# Tuning an antibody against a DUF4258 protein

The target is a DUF4258 domain-containing protein from Gammaproteobacteria, and the binder is an antibody Fv. All structures and binding effects here are computational predictions, not experimental measurements.

Target sequence: MLFSSHAKLRMQQRNISIRQVSNILTSRHSQFTESPHLTPSGDWKCNLQGIAAGDCIEVVLVLKRYEYDPSIFVVTVMIK

Starting design: VH: EVQLLESGGDLIQPGGSLRLSCAASGVTISLNPLSWVRQAPGKGLEWVSIIISESVTNYADSVKGRFTISRDNSKNTLYLQMHSLRAEDTAVYYCARLTVLFVMDVWGKGTTVTVSS VL: DIVMTQSPSFLSASVGDRVTITCRASQGISRYLAWYQQKPGKAPKLLIQAASILLSGVPSRFSGSGSGTEFTLTISSLQPEDFATYYCQQYRNFLFTFGQGTKVEIK

Modelled complex:
Amino acid sequence: MLFSSHAKLRMQQRNISIRQVSNILTSRHSQFTESPHLTPSGDWKCNLQGIAAGDCIEVVLVLKRYEYDPSIFVVTVMIK
Amino acid sequence: EVQLLESGGDLIQPGGSLRLSCAASGVTISLNPLSWVRQAPGKGLEWVSIIISESVTNYADSVKGRFTISRDNSKNTLYLQMHSLRAEDTAVYYCARLTVLFVMDVWGKGTTVTVSS
Amino acid sequence: DIVMTQSPSFLSASVGDRVTITCRASQGISRYLAWYQQKPGKAPKLLIQAASILLSGVPSRFSGSGSGTEFTLTISSLQPEDFATYYCQQYRNFLFTFGQGTKVEIK
Repeated sequence: MLFSSHAKLRMQQRNISIRQVSNILTSRHSQFTESPHLTPSGDWKCNLQGIAAGDCIEVVLVLKRYEYDPSIFVVTVMIK
Repeated sequence: EVQLLESGGDLIQPGGSLRLSCAASGVTISLNPLSWVRQAPGKGLEWVSIIISESVTNYADSVKGRFTISRDNSKNTLYLQMHSLRAEDTAVYYCARLTVLFVMDVWGKGTTVTVSS
Repeated sequence: DIVMTQSPSFLSASVGDRVTITCRASQGISRYLAWYQQKPGKAPKLLIQAASILLSGVPSRFSGSGSGTEFTLTISSLQPEDFATYYCQQYRNFLFTFGQGTKVEIK
């Protein structure tokens, strides 16, 4: 799981941990707020929202399904 | 909380048709990638179909051309339309929601289809 | 189709045992592998995605490893609630396939 420079800054400013984001991405209680769709580069983009450690967080991400390893790239996070 | 409930399973003769439904609550069906998986009595899991969007679907070879996955967003419901049913289609049919990695994290309780002459 | 083969198909173990289940893919699937647990009369439960990523709420005694064609699920200390059937599943493409299952029973 990788984070953009923008996502890292937002997480620092809002005191959001990597663990909170990981919990949202791995929880069956999280909800899509934007359905997965293909980008021009062939990656999948979506938005996922959930509650972690008392914060309601929306994660904007790109799923990179390249040949060697699935990778989640977190574009940004938002407190809701 | 995300919940899925299948219905429409029945006893039917070979060659018959049946439509399974998967009602969703706590989640908007149109925003979520979804799948059907079946399990024959005493057997393992067999993937049946996936829908990521109206234009991105796929099917197991064993059902391709006979089964159609679809959804009705106004009813918040996923469907599996089955035609030309065979004895080997006898199974419990589960619907499931997919994670951001396209893996099935929320499953319904299943609905039973029996194809017998 | 990518064929998934689990080993062993059947395993007898005691509470507290370390249990290891192997899954082999007929061709390279990178880390596009999931593990499920299923108890009789119940729907499967997702334990692990991307070969090694535990879902939220899954006990830490479960772990997964592997890449390419060889994968393992390990239960470090088997608990009474872990007696179940375990399936691996590849999702390298949108033509998913499951292993045949590994039934873990009490000795």

Numbering is sequential along each chain. Binder residues are marked HC (heavy chain) or LC (light chain); unmarked residues are the target's.

The starting HC loops lie against Phe32, Pro36 and Trp44, with CDR-H3 also reaching Arg28, Leu48, Leu61, Leu63 and Ile72. The LC touches Thr26, Trp44 and the stretch from Arg65 to Pro70.

## Trial 1: HC Leu101 to Val, LC Tyr32 to Phe, LC Leu54 to Phe

Problem: How do these swaps compare with the start?

Solution: Predicted binding is about unchanged. HC Val101 still meets Ile72, and LC position 54 still only grazes Thr26. LC Phe32 keeps its packing but loses hydrogen bonds to the Arg65 and Tyr66 backbone, suggesting they are dispensable. The start remains the running best.

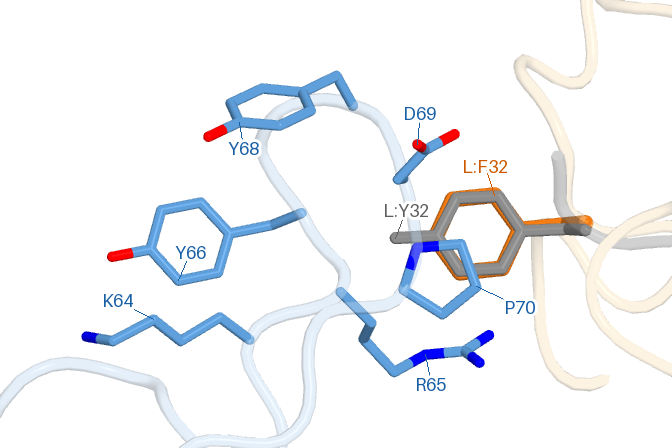
LC Tyr32 to Phe near Arg65, Tyr66 and Pro70, with the old side chain gray, the new orange and target residues blue. Only one of the repeated predictions is pictured each time, with dashes for its possible hydrogen bonds; the discussion ignores those that don't recur across predictions.

## Trial 2: LC Leu55 to Gly, LC Asn93 to Tyr, LC Phe94 to Tyr

Problem: What follows from these CDR-L2 and CDR-L3 swaps?

Solution: They are predicted to impair binding and are dropped. LC Tyr94 adds a hydrogen bond to Trp44, while LC Tyr93 stays peripheral. However, LC Gly55 has no side chain to cover Thr26, and LC Tyr32 loses its bond to Tyr66. These losses may outweigh the gain.

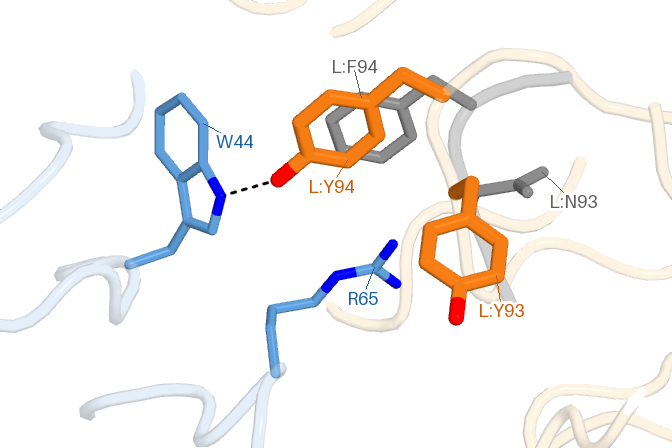
LC Phe94 to Tyr and LC Asn93 to Tyr, with Trp44 and Arg65.

## Trial 3: HC Val56 to Thr

Problem: Does a hydroxyl matter here in CDR-H2?

Solution: The variant scores level with the running best, which stays. Valine packs against Trp44, whereas the similarly shaped but more polar threonine only brushes it. This contact seems minor.

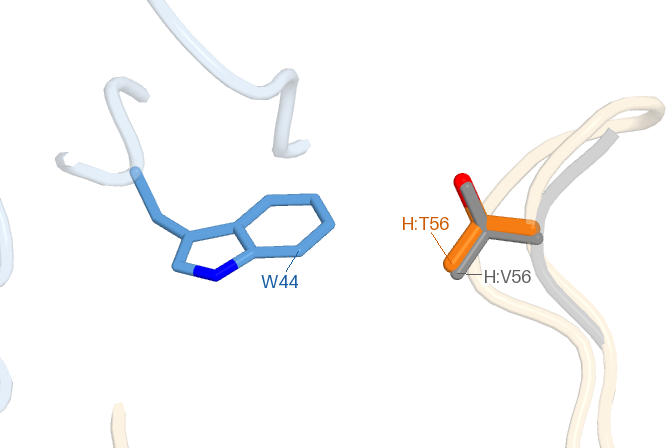
HC Val56 to Thr beside Trp44.

## Trial 4: HC Ser53 to Asn, HC Val100 to Pro, LC Tyr32 to Gly

Problem: How do these swaps across three loops fare?

Solution: The variant outperforms the start in silico and becomes the running best. HC Asn53 bonds to the Pro36 backbone, where serine made no lasting contact. HC Pro100 keeps valine's contacts with Phe32, Cys46, Leu48 and Leu61, and may stiffen CDR-H3. LC Gly32 gives up all the tyrosine's contacts. No single swap can be credited.

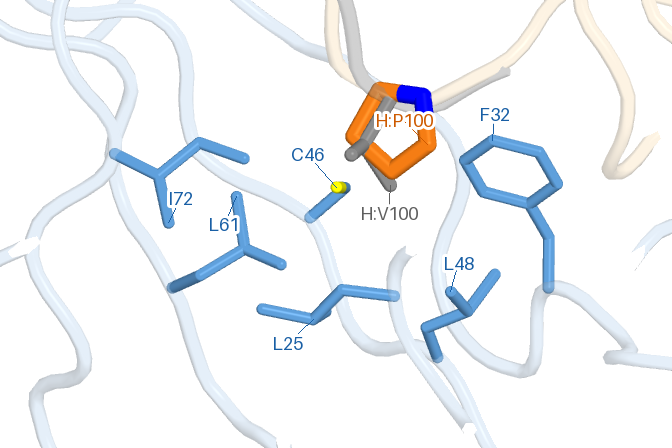
HC Val100 to Pro among Phe32, Cys46, Leu48 and Leu61.

## Trial 5: HC Leu31 to Val, HC Leu101 to Arg

Problem: What happens when these leucines are replaced?

Solution: The result is a poorer predicted binder and is set aside. HC Val31 adds Glu34 to its contacts with Phe32 and Thr33. HC Arg101 bonds to the Pro70 backbone and keeps Ile72 but loses Leu63. A charge may suit this hydrophobic spot poorly.

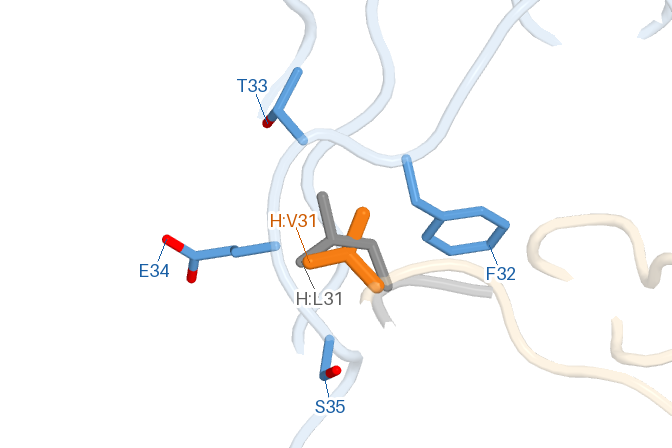
HC Leu31 to Val beside Phe32, Thr33 and Glu34.

## Trial 6: HC Leu31 to Lys, LC Leu54 to Arg, LC Ser56 to Asp

Problem: How do added charges affect the design?

Solution: It scores below the running best, which stands. HC Lys31 still lies against Phe32 and Thr33, LC Arg54 skims Thr26, and LC Asp56 preserves the backbone bond to Thr26. These unchanged contacts leave the decline unexplained, though none of the new charges finds a salt-bridge partner.

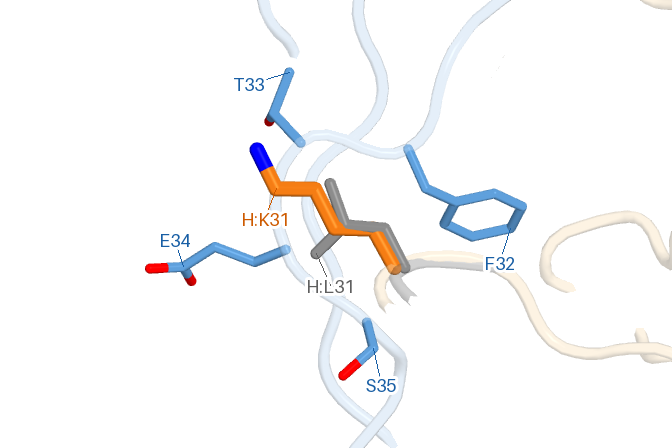
HC Leu31 to Lys beside Phe32 and Thr33.

## Trial 7: HC Pro100 to Asp, HC Asp105 to Asn, HC Val106 to Asn

Problem: What do these CDR-H3 swaps do?

Solution: They are predicted to impair binding greatly and are discarded. The original residues sit against Arg28 (HC 105 and 106) and the hydrophobic patch around Leu61 (HC 100), but the variant cannot be placed reliably. Burying aspartate's charge in that patch is a plausible cause.

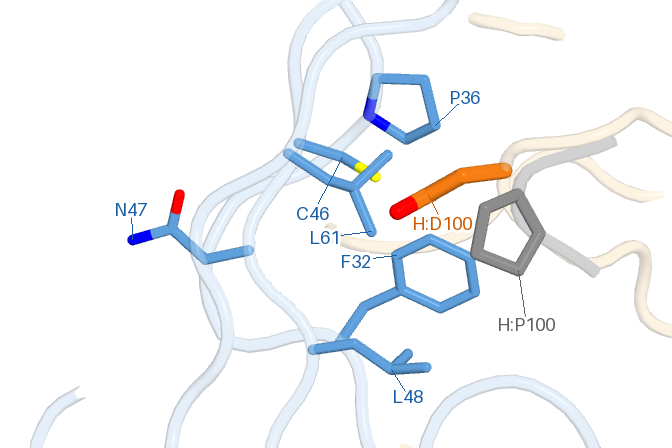
HC Pro100 to Asp, overlaid on the earlier design's pose, near Phe32, Leu48 and Leu61.

## Trial 8: HC Phe102 to Tyr, LC Asn93 to Asp

Problem: How do these conservative swaps turn out?

Solution: The variant badly underperforms in silico and is dropped. HC Phe102 nestles among Pro36, Trp44, Leu63 and Tyr66, but tyrosine retains only Pro36 and Leu63, perhaps because its hydroxyl does not fit. LC position 93 stays marginal, although its new charge could contribute.

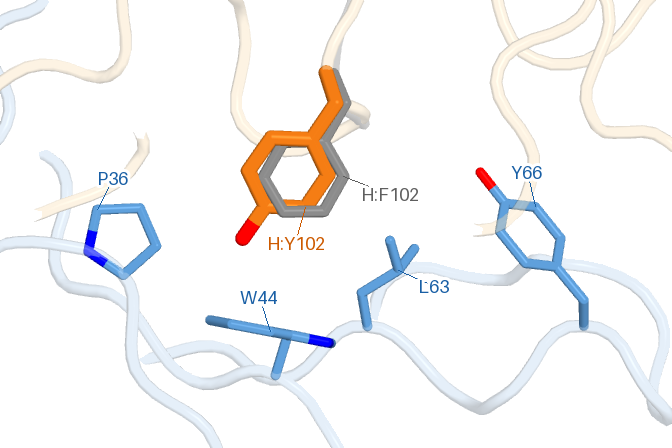
HC Phe102 to Tyr among Pro36, Trp44, Leu63 and Tyr66.

## Trial 9: HC Val103 to Thr, LC Tyr91 to His

Problem: What comes of altering both CDR3 loops here?

Solution: This is a better predicted binder and becomes the running best. Neither new residue touches the target consistently, and the backbone bond from LC position 91 to Tyr66 disappears. The contacts do not explain the gain.

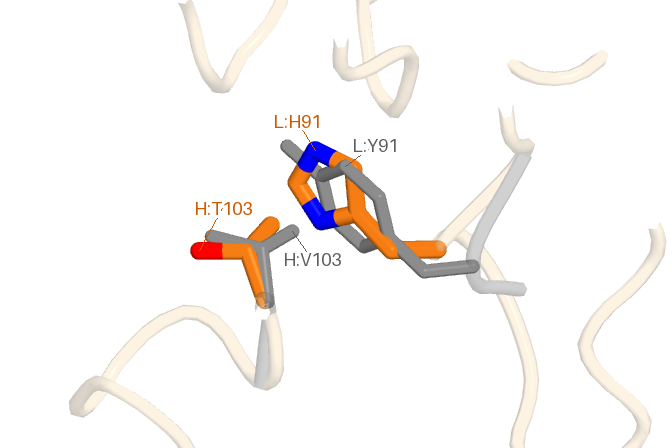
LC Tyr91 to His and HC Val103 to Thr, with no target residue close enough to draw.

## Trial 10: HC Val27 to Tyr, HC Asp105 to Pro

Problem: Where does this pair rank?

Solution: It scores below the running best and is not kept. HC position 27 only grazes Gln31 either way. HC Pro105 still meets Arg28, but removing a negative charge beside that arginine, or constraining the backbone, may be costly.

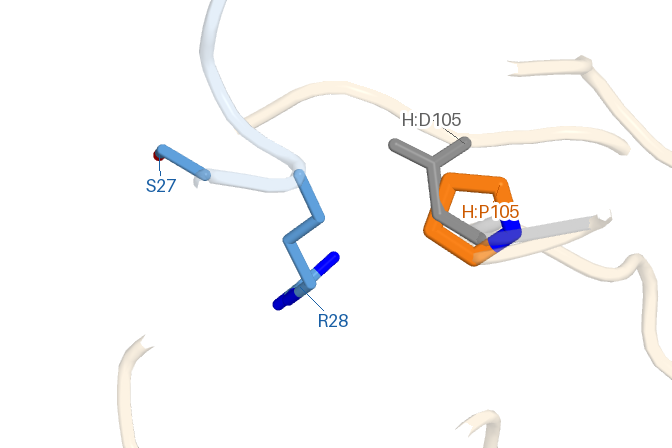
HC Asp105 to Pro beside Ser27 and Arg28.

## Trial 11: LC Arg31 to His

Problem: Does this CDR-L1 swap matter?

Solution: Predicted binding holds about steady, so arginine stays. Histidine gives up the salt bridge to Asp69, while LC Arg92 picks up Tyr68. The bridge appears replaceable.

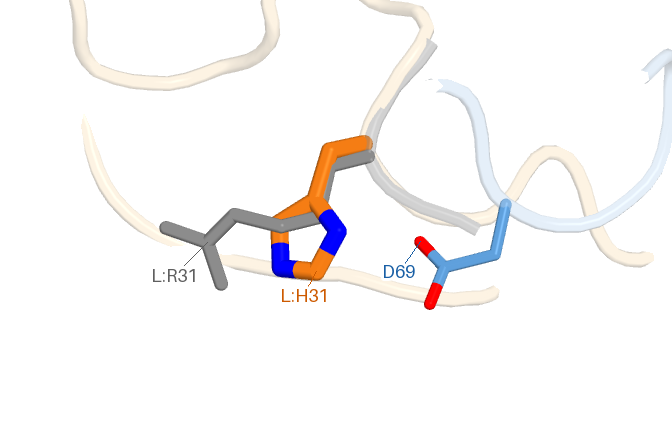
LC Arg31 to His beside Asp69.

## Trial 12: HC Leu31 to Tyr, HC Ile52 to Leu

Problem: How does the design take these CDR-H1 and CDR-H2 swaps?

Solution: It becomes a far poorer predicted binder, and both are rejected. HC Tyr31 extends to Glu34 and HC Leu52 keeps Trp44, but HC Phe102 loses Pro36. The altered shapes may unseat that ring.

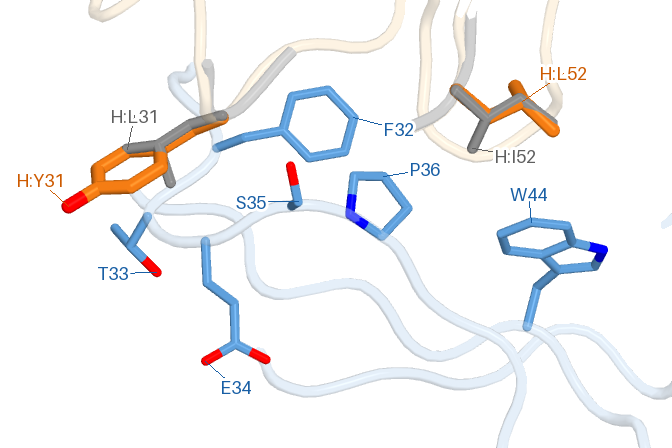
HC Leu31 to Tyr and HC Ile52 to Leu, near Phe32, Glu34, Pro36 and Trp44.

## Trial 13: HC Val56 to Thr

Problem: How does this swap fare in the current background?

Solution: It again scores about even, and valine stays. As before, threonine loosens the contact with Trp44 at no evident cost.

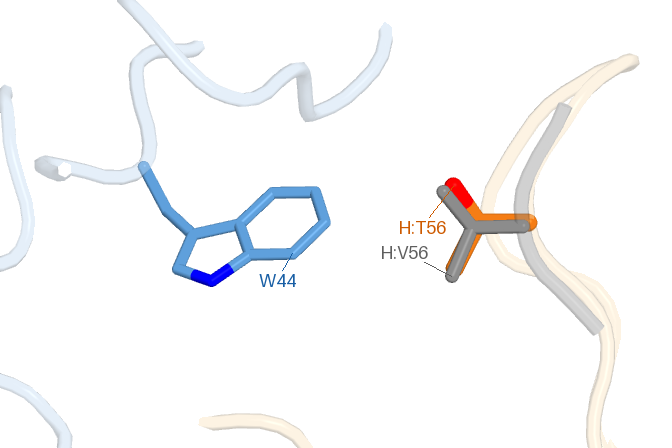
HC Val56 to Thr next to Trp44.

## Trial 14: LC Phe96 to Tyr

Problem: What does a hydroxyl do here in CDR-L3?

Solution: It is predicted to improve binding, giving a new running best. Neither ring holds a contact with the target. However, HC Leu101 gains a backbone bond to Tyr66, and both it and LC Arg31 now pack against Pro70. The effect is probably indirect, through the positioning of neighboring loops.

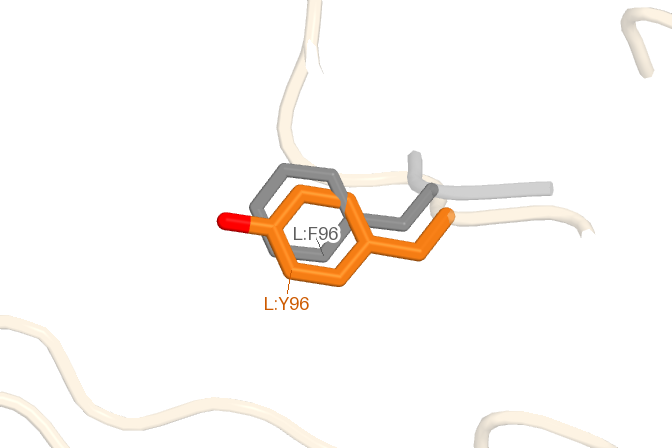
LC Phe96 to Tyr, with no target residue near enough to show.

## Trial 15: HC Arg97 to Gln, LC Phe94 to Trp

Problem: What is the effect of this pair?

Solution: The variant scores far below the running best and is dropped. The shorter HC Gln97 loses arginine's bonds to the Arg28 and Ser30 backbone, a likely anchor. LC Trp94 adds Tyr66 to its Trp44 contact, but its bulk may shift the fit: HC Leu101 loses Leu63, and LC Arg31 loses Asp69 and Pro70.

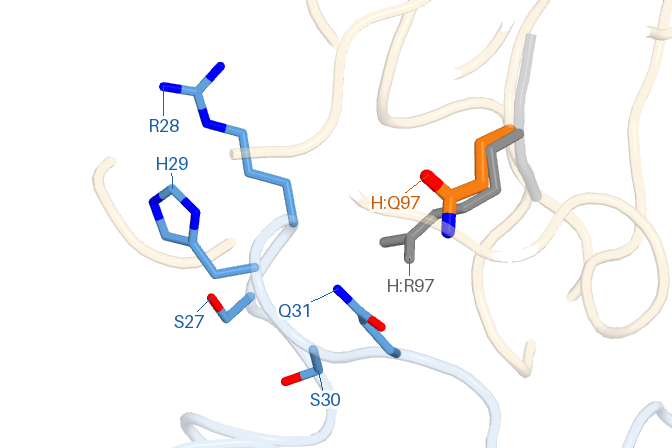
HC Arg97 to Gln near Arg28 and Ser30.

## Trial 16: HC Pro100 to Leu

Problem: How does a larger hydrophobic residue fare here?

Solution: It underperforms in silico, so proline stays. Leucine keeps Phe32 and Leu61 and reaches Leu25 and Ile72, but leaves Leu48. Elsewhere, HC Leu101 and LC Arg31 lose Pro70, and LC Leu55 loses Thr26. The extra bulk seems to displace surrounding loops.

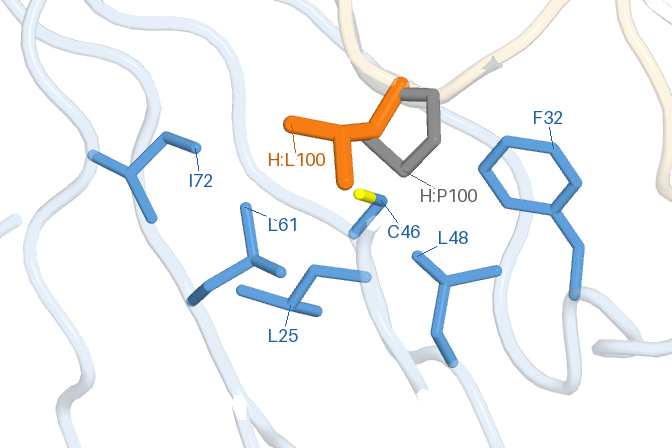
HC Pro100 to Leu among Leu25, Phe32, Leu48, Leu61 and Ile72.

## What the target wants

The overall best comes from trial 14. It carries HC Asn53, Pro100 and Thr103 with LC Gly32, His91 and Tyr96, and is a far better predicted binder than the start. In its confidently modelled interface, LC His91 does hydrogen-bond to Tyr66.

Final design: VH: EVQLLESGGDLIQPGGSLRLSCAASGVTISLNPLSWVRQAPGKGLEWVSIIINESVTNYADSVKGRFTISRDNSKNTLYLQMHSLRAEDTAVYYCARLTPLFTMDVWGKGTTVTVSS VL: DIVMTQSPSFLSASVGDRVTITCRASQGISRGLAWYQQKPGKAPKLLIQAASILLSGVPSRFSGSGSGTEFTLTISSLQPEDFATYYCQQHRNFLYTFGQGTKVEIK

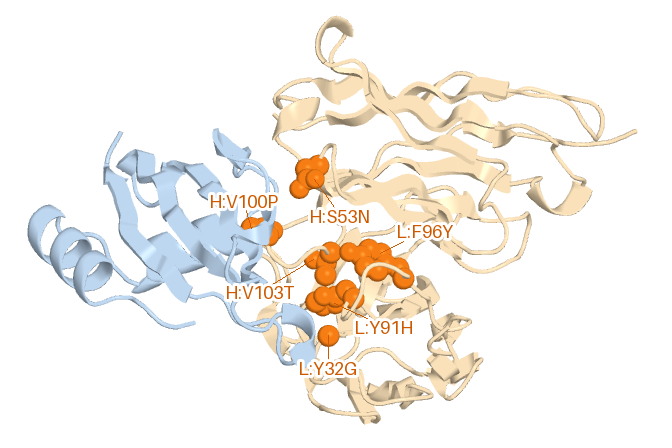
The final complex, with the target pale blue, the binder pale orange and side chains changed from the start as orange spheres.

The predictions favor a hydrophobic CDR-H3 core: compact proline at HC 100 against Phe32, Leu48 and Leu61, leucine at HC 101 by Leu63 and Ile72, and phenylalanine at HC 102 between Pro36 and Trp44. Around it, they favor HC Arg97 and Asn53 bonding to target backbone, HC Asp105 beside Arg28, leucines at HC 31 and LC 55, and the indirectly acting LC Tyr96. HC 56 tolerates threonine, and LC 31 histidine.

They disfavor extra bulk at HC 100. Judging from combined swaps, they also argue against charge at HC 100 or 101, a hydroxyl at HC 102, and shortening HC Arg97.